# A Nanobody Against a Phosphopantetheine Attachment Site

The target was a phosphopantetheine attachment site from Micromonospora echinofusca, possibly one domain of a larger protein.

Target sequence: MDDEEVLNALLTTARSVFDIGSLTPEDDLFALGATSVDAVRLVSALEADHGLILDMEVVFESGNFAEMAGKIVPAA

Starting binder, a nanobody of 124 residues: QVQLQESGGGLVQAGGSLRLSCAASEHIDDNGDLGWFRQAPGKEREFVAAIFLLIDSAYYADSVKGRFTISRDNAKRTQYLQMSSLKPEDTAVYYCAANRRFGRLKKPETYNYWGQGTQVTVSS

This is the structural model for those sequences.
Amino acid sequence: MDDEEVLNALLTTARSVFDIGSLTPEDDLFALGATSVDAVRLVSALEADHGLILDMEVVFESGNFAEMAGKIVPAA
Amino acid sequence: QVQLQESGGGLVQAGGSLRLSCAASEHIDDNGDLGWFRQAPGKEREFVAAIFLLIDSAYYADSVKGRFTISRDNAKRTQYLQMSSLKPEDTAVYYCAANRRFGRLKKPETYNYWGQGTQVTVSS
């Protein structure tokens, strides 16, 4: 998958997990008020639905979804 | 209000080991985080280690990976920092930290509760 496809998969998954109709690459999940459960569900759903690995450390370090997407890798 | 108290600091030779303890006055549930930070004179407080409690996963600063281990004992309301292969660069006041909600684990501003600190001095 290219970078645009990964970002789109992340945003699609986040919209579903957080139950938010509109998210942009510049949104920050901490500013949106995500819980620990939301973050774990995001990571789990990305792998289950898209075969993409997002480490929790990346979630903690990223300032927005665009940064987060840049550190996602395909599952083997 | 959670009160945190560190113990176990001291003077140790390079290559040595220490275990720091941090006792909490109250339980921190899985929605929170536990952490250790350190501050050398004239420097900003820096991240050392943290536990993301929901899945019990540990995270470390690059400078301490492979040498330090964070752990906890819920029955004792205590978190630990096992430090091995200590270097003079590890000399600092070490602070334990906690919060009750999800935040950026490596950022000190995410933590609402702090201990008073314990000095660790590593001689060459």
């Amino acid at each position: 998958m290219d970078d645009e496809e990964v970002l789109n998969a992340l945003l699609t998954t986040a919209r579903s997990v957080f139950d938010i109709g509109s998210l942009t690459p510049e949104d920050d999940l901490f500013a949106l008020g995500a819980t620990s459960v939301d973050a774990v569900r995001l990571v789990s759903a990305l792998e289950a639905d898209h075969g993409l690995i997002l480490d929790m450390e990346v979630v903690f370090e990223s300032g927005n979804f665009a940064e987060m997407a840049g550190k996602i890798v395909p599952a083997a | 209000q959670v009160q945190l108290q560190e113990s176990g600091g001291g003077l140790v030779q390079a290559g040595g080991s220490l275990r720091l303890s941090c006792a909490a006055s109250e339980h921190i549930d899985d929605n929170g985080d536990l952490g250790w930070f350190r501050q050398a004179p004239g420097k900003e407080r820096e991240f050392v280690a943290a536990i993301f409690l929901l899945i019990d996963s540990a995270y470390y600063a690059d400078s301490v990976k492979g040498r330090f281990t964070i752990s906890r004992d819920n029955a004792k309301r205590t978190q630990y920092l096992q430090m091995s292969s200590l270097k003079p660069e590890d000399t600092a006041v070490y602070y334990c930290a906690a919060n009750r909600r999800f935040g950026r684990l490596k950022k000190p501003e995410t933590y609402n509760y702090w201990g008073q600190g314990t000095q660790v001095t590593v001689s060459s």

Residues are numbered sequentially along each chain, without an antibody numbering scheme. Every structure and binding outcome here was computed, and none was measured.

The site was largely helical. Target F30, V37, A39, V40, M56 and F60 offered a nonpolar surface, accompanied by polar T35 and S36 and acidic D28, E57 and E61.

The nanobody approached with two loops. From CDR2, F52 and L54 met target S36 and V40, while Y59 lay against target E57 and F60. From CDR3, F102 and L105 also touched target F60, and R104 and K106 paired with the acids. Each round was compared with the working design, the best binder predicted up to that point.

## Round 1: F52L and L105R

As a variant of the starting design, F52L with L105R was predicted to be a far weaker binder. Binder F52 had rested against target S36, V40, M56 and F60, and L105 against F60. The variant could not be placed reliably on the target. A smaller side chain and a new charge beside F60 were both plausible causes, and neither was kept.

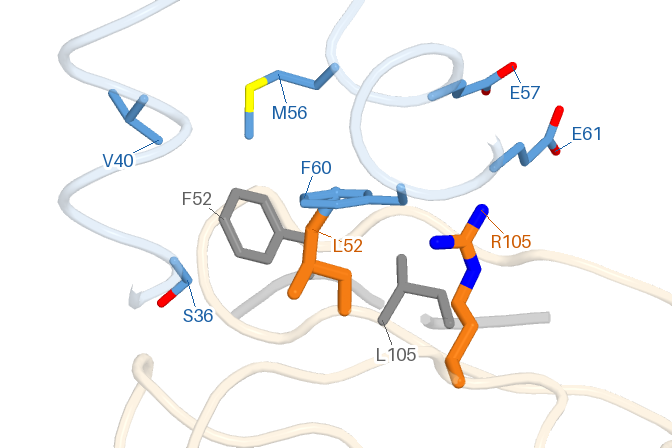
F52L and L105R near target S36, V40, M56 and F60, with old side chains gray, new ones orange and target residues blue. The close-ups each come from a single predicted structure, whose polar contacts are dashed; the text follows the consensus of the predictions, so the two can differ.

## Round 2: L54M

In the L54M variant, the predicted interaction with the target was strengthened. Methionine at this CDR2 position touched the same target residues as leucine: S36, V37 and V40. Its longer, unbranched chain may have settled more comfortably against the two valines, although the contacts alone did not explain the gain. L54M entered the working design.

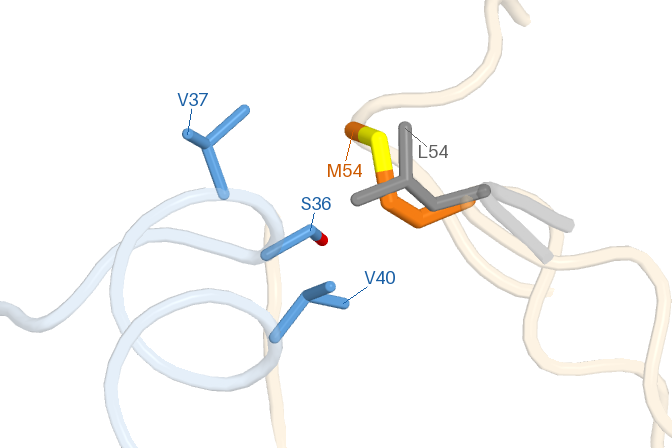
L54M beside target S36, V37 and V40.

## Round 3: F102H and G103S

With F102H and G103S, affinity was expected to fall sharply. Binder F102 had lain among target L29, F30, T35, S36, A39 and F60, while G103 only grazed F30 and F60. No dependable binding arrangement emerged. Histidine's polar ring may have suited this mostly nonpolar hollow poorly, but serine could also have disturbed the loop.

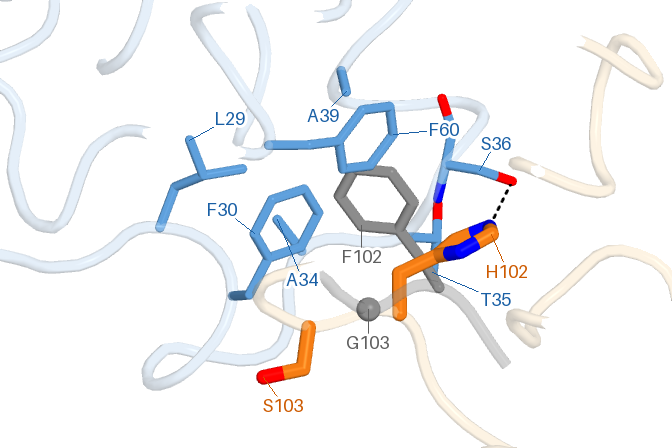
F102H and G103S near target F30, T35, S36, A39 and F60.

## Round 4: G103V and K106R

The pair G103V and K106R gave a binder likely looser than the working design. Valine, like glycine, only brushed target F30 and F60. Arginine retained the lysine's salt bridges to target E57 and E61, while its close packing shifted from E57 to E61. A branched residue may have strained CDR3, but the two effects could not be separated.

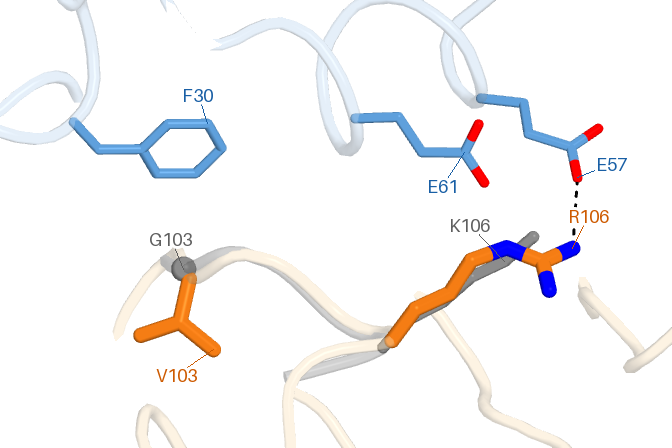
G103V and K106R with target F30, E57 and E61.

## Round 5: K106R and T110D

What K106R and T110D did was reduce predicted binding. Binder R106 again bridged target E57 and E61, and position 110 made no lasting contact as either residue. Elsewhere, binder R104 lost its hydrogen bond to the backbone of target S62. That loss, or the added negative charge near an acidic target, might have contributed. The working design still carried only L54M.

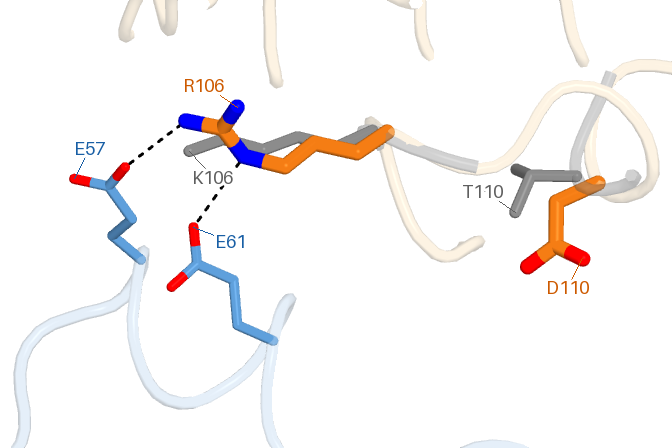
K106R and T110D, with target E57 and E61.

## Round 6: F52S and G103M

With F52S and G103M applied, binding was presumably much reduced. Serine removed the binder ring that had covered target V40, M56 and F60, and methionine added bulk where glycine had just skimmed the surface. The complex could no longer be modelled with confidence, and either mutation might have been responsible.

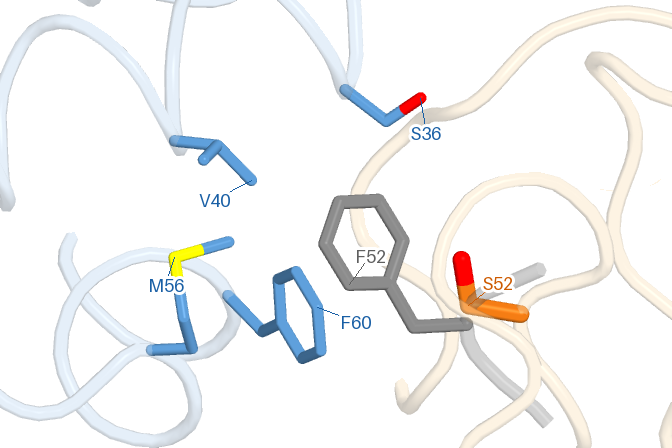
F52S beside target S36, V40, M56 and F60.

## Round 7: F52P and L105D

The variant carrying F52P and L105D was predicted to bind far more weakly than the working design. Both original side chains had touched target F60, and the variant had no trustworthy placement. Proline restricts the backbone and lacks an amide hydrogen, while aspartate is costly to bury against an aromatic ring, so each offered a possible explanation.

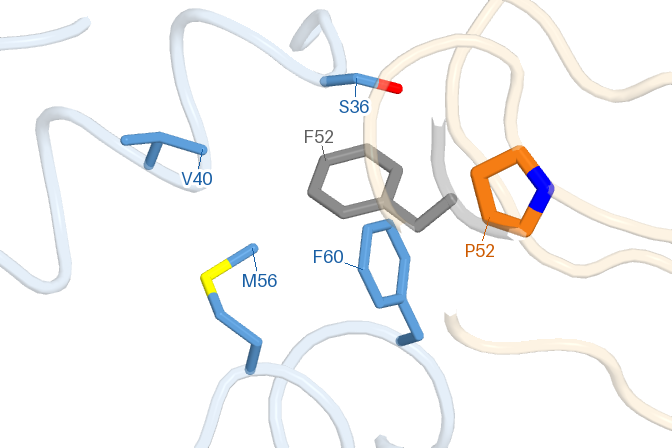
F52P beside target S36, V40, M56 and F60.

## Round 8: F52W and F102P

In the variant with F52W and F102P, the computed interaction was greatly weakened. The two binder phenylalanines had shared target S36 and F60, and replacing both left the binding geometry uncertain. Tryptophan may have been too large, or proline may have reshaped CDR3 and vacated the space beside target F30 and A39.

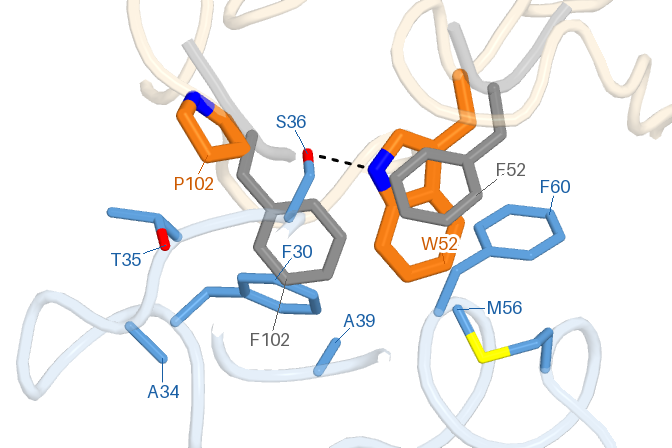
F52W and F102P near target F30, S36, A39, M56 and F60.

## Round 9: R104K and L105P

Given R104K and L105P, affinity would probably drop steeply. Binder R104 had formed a salt bridge with target D28, leaned on F30 and hydrogen-bonded to the backbone of S62. No reliable complex was obtained. Lysine kept the charge but lacked arginine's flat, multiply donating guanidinium group, while proline replaced the leucine beside target F60 and could have bent the loop.

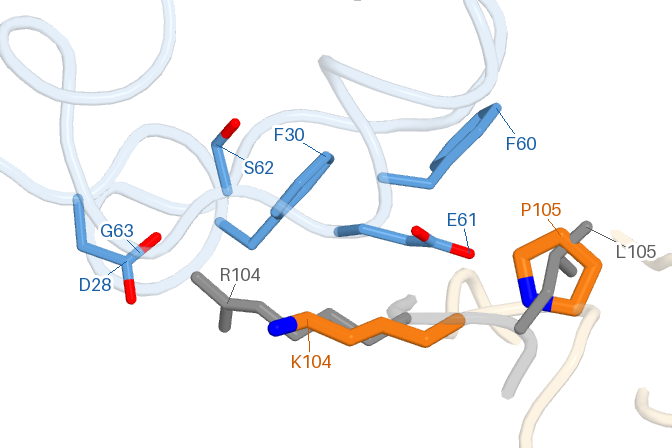
R104K and L105P near target D28, F30, F60 and S62.

## Round 10: L105W

L105W yielded a binder likely much looser than the working design. Leucine had sat against target F60, and this mutation alone was enough to leave the nanobody without a credible placement. Since tryptophan is also hydrophobic, size or shape was the probable obstacle. Together with the arginine, aspartate and proline variants, it suggested a position suited to a modest aliphatic side chain.

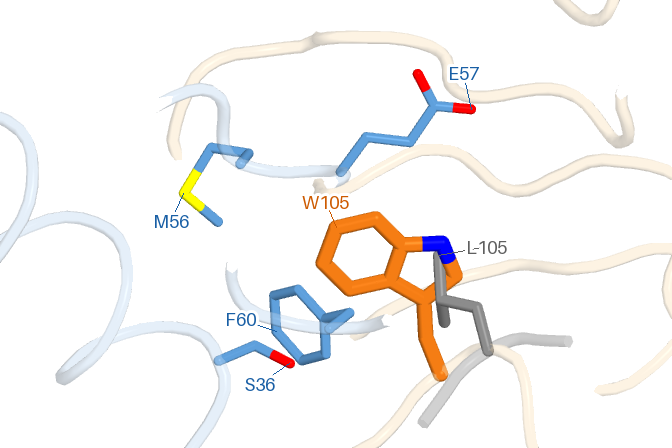
L105W near target S36, M56, E57 and F60.

## Round 11: D33I and K106R

Together, D33I and K106R boosted predicted binding. Binder position 33, in CDR1, had no persistent target contact before or after, and R106 bridged target E57 and E61 as in rounds 4 and 5. Because those rounds had fared worse, the partner mutation appeared to matter. Removing an aspartate may have eased repulsion from the acidic target or altered loop support, but neither mutation was tested alone. Both joined L54M in the working design.

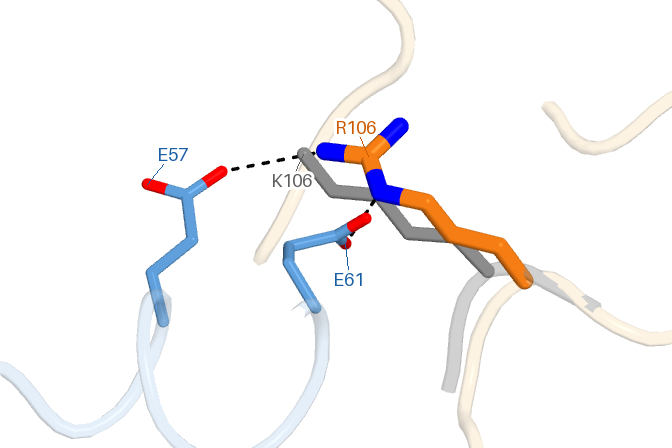
K106R beside target E57 and E61.

## Round 12: F52M and G103A

With F52M and G103A in place, binding was expected to be greatly diminished. Methionine preserved nonpolar character against target V40, M56 and F60, and alanine added just a methyl group, yet no convincing complex resulted. A need for a flat ring at binder position 52, or for glycine's backbone freedom at 103, would each have fitted the rounds so far.

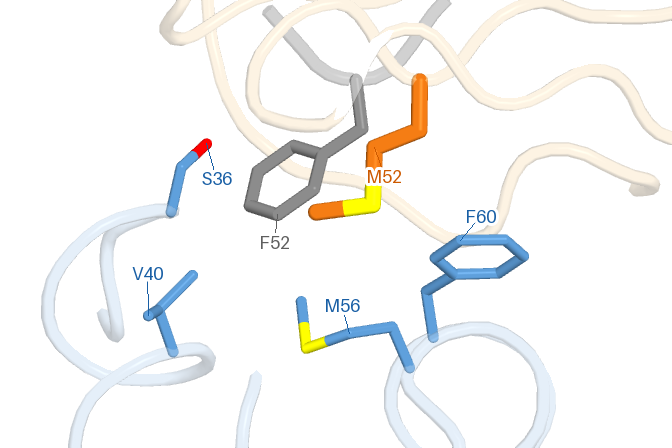
F52M beside target S36, V40, M56 and F60.

## Round 13: I55Y

As a variant of the working design, I55Y was modelled as a far weaker binder. Tyrosine still touched target V40, as this CDR2 isoleucine had, but the surrounding contacts changed. Binder M54 lost target V40, binder F102 lost target A34, and binder N31 exchanged its backbone hydrogen bond to target S36 for a different one to the same serine. The larger ring seemed to have displaced its neighbours.

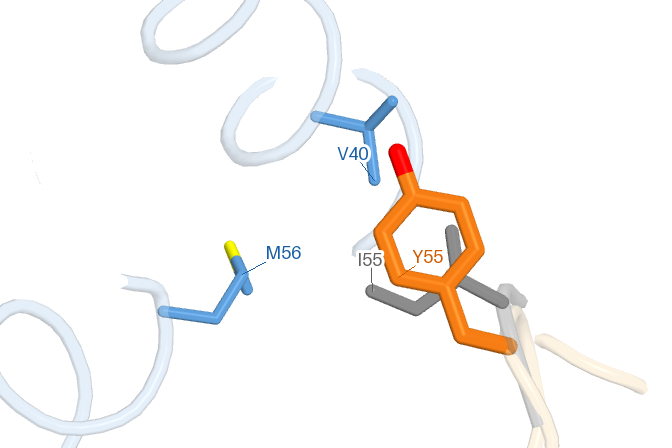
I55Y beside target V40 and M56.

## Round 14: G103F and R104Y

In the G103F and R104Y variant, the predicted interaction was severely weakened. In the working design, binder R104 paired with target D28, lay against F30 and bonded to the backbone of both F60 and S62. The variant's position on the target was unresolved. Tyrosine could not supply the salt bridge, and phenylalanine may have crowded the space that glycine left open.

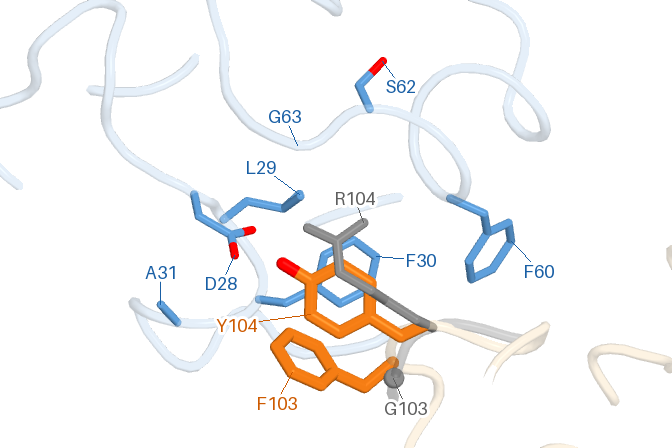
G103F and R104Y, laid onto the earlier design's pose, near target D28, F30, F60 and S62.

## Round 15: Y59L and F102L

With Y59L and F102L, affinity was expected to decrease markedly. Binder Y59 had covered target E57 and F60, while F102 now spanned target F30, A34, T35, S36, A39, M56 and F60. The double mutant had no well-defined binding mode. Leucines remained hydrophobic but probably could not reproduce the broad faces of the rings, though which loss mattered more was unknown.

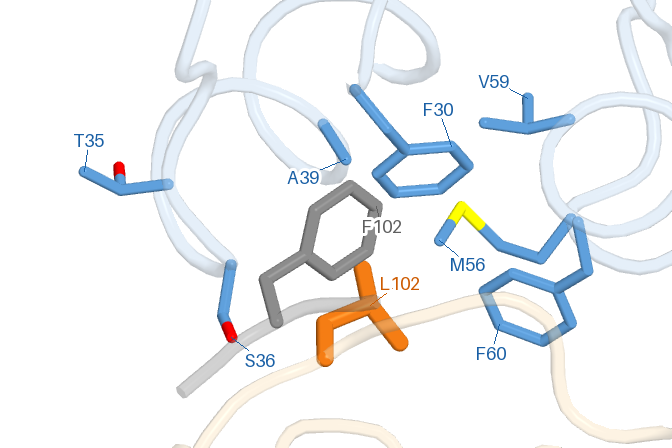
F102L among target F30, T35, S36, A39, M56 and F60.

## Round 16: Y59F and R104Q

Y59F with R104Q produced a binder likely far looser than the working design, and again no placement could be trusted. Phenylalanine removed only a hydroxyl from the binder ring beside target E57 and F60. Glutamine could still donate hydrogen bonds, but it was shorter than arginine and had no charge to offer target D28.

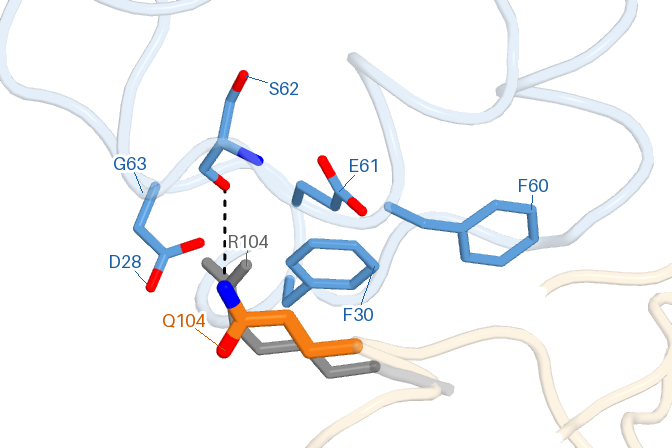
R104Q near target D28, F30, F60 and S62.

## Round 17: Y59F

On its own, Y59F reduced predicted binding. The ring stayed against target E57 and F60 and additionally reached M56, so an extra contact did not ensure improvement. The hydroxyl may have suited the polar surroundings of E57, although no specific hydrogen bond was identified. This milder loss also suggested that R104Q had contributed to the much larger one in round 16.

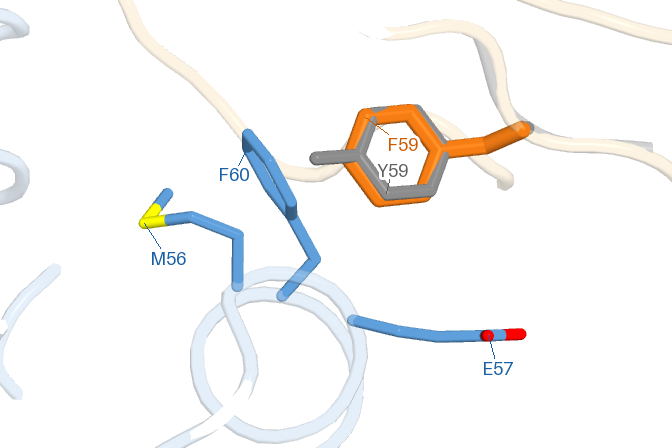
Y59F beside target M56, E57 and F60.

## Round 18: M54L

With M54L applied, binding was presumably reduced. Leucine again touched target S36, V37 and V40, but binder R104 lost its hydrogen bond to the backbone of target F60. The reversal agreed with round 2 and hinted that methionine subtly influenced how the whole nanobody was seated. M54 was retained.

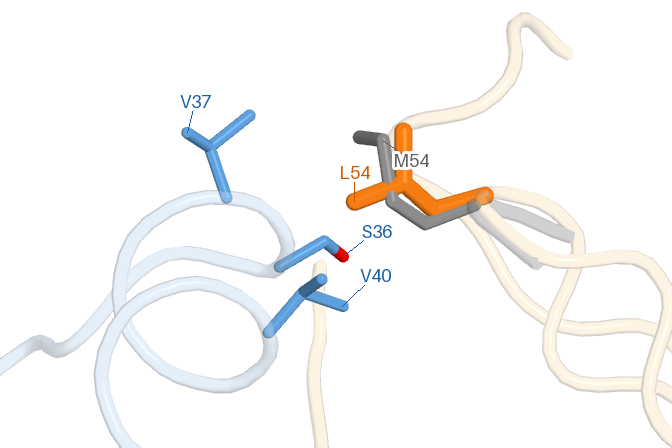
M54L beside target S36, V37 and V40.

## Round 19: N99S and N112D

The variant carrying N99S and N112D was predicted to be a stronger binder than the working design. Neither CDR3 position held a sustained contact with the target, before or after mutation, so the contacts gave no explanation. An effect on loop shape was possible, but it could not be assigned to either mutation. Both were carried forward.

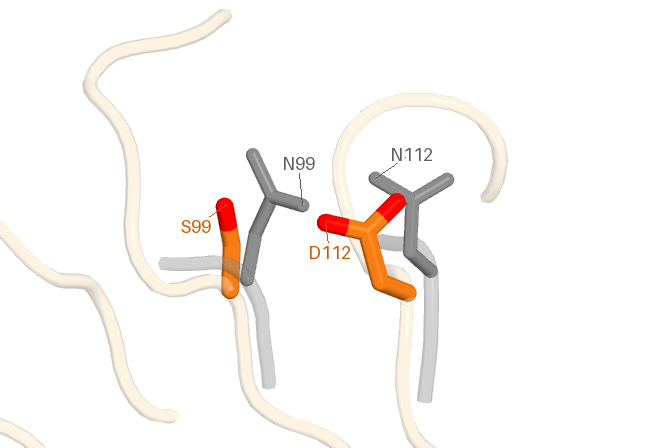
N99S and N112D, with no target residue close enough to be drawn.

## The final design

The best design overall came from round 19 and carried D33I, L54M, N99S, K106R and N112D. It was predicted to bind far better than the starting nanobody, with a confidently modelled interface.

Final sequence: QVQLQESGGGLVQAGGSLRLSCAASEHIDDNGILGWFRQAPGKEREFVAAIFLMIDSAYYADSVKGRFTISRDNAKRTQYLQMSSLKPEDTAVYYCAASRRFGRLRKPETYDYWGQGTQVTVSS

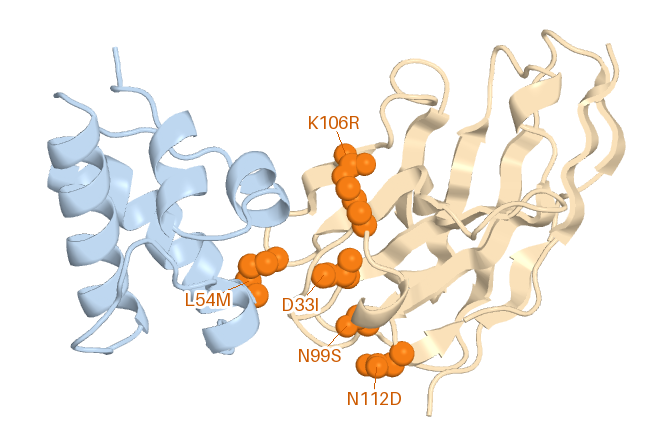
The whole final complex, with the target pale blue, the binder pale orange and side chains that differ from the start as orange spheres.

## What the target asked of a binder

The predictions favored a closely fitted nonpolar core around target F60. Binder F52 covered that residue along with S36, V40 and M56, and binder F102 extended the coverage toward F30 and A39. Every variant replacing either phenylalanine fared far worse, though always with a second mutation. Single mutations gave firmer support for methionine over leucine at binder position 54, tyrosine over phenylalanine at 59, and the compact I55 and L105 over large aromatics.

At the rim, the predictions favored positive charge and hydrogen bonding. Binder R104 paired with target D28 and bonded to the backbone of F60 and S62, while the backbone of binder N31 bonded to target S36. Binder R106 finished with a salt bridge to target E61, although its advantage over lysine was never isolated.

The changes to avoid, on these predictions, were added bulk at binder positions 55 and 105 and, more tentatively, charge or proline in the core, loss of R104, and any side chain in place of G103. Positions outside the contact surface remained worth exploring, since both improving pairs included them.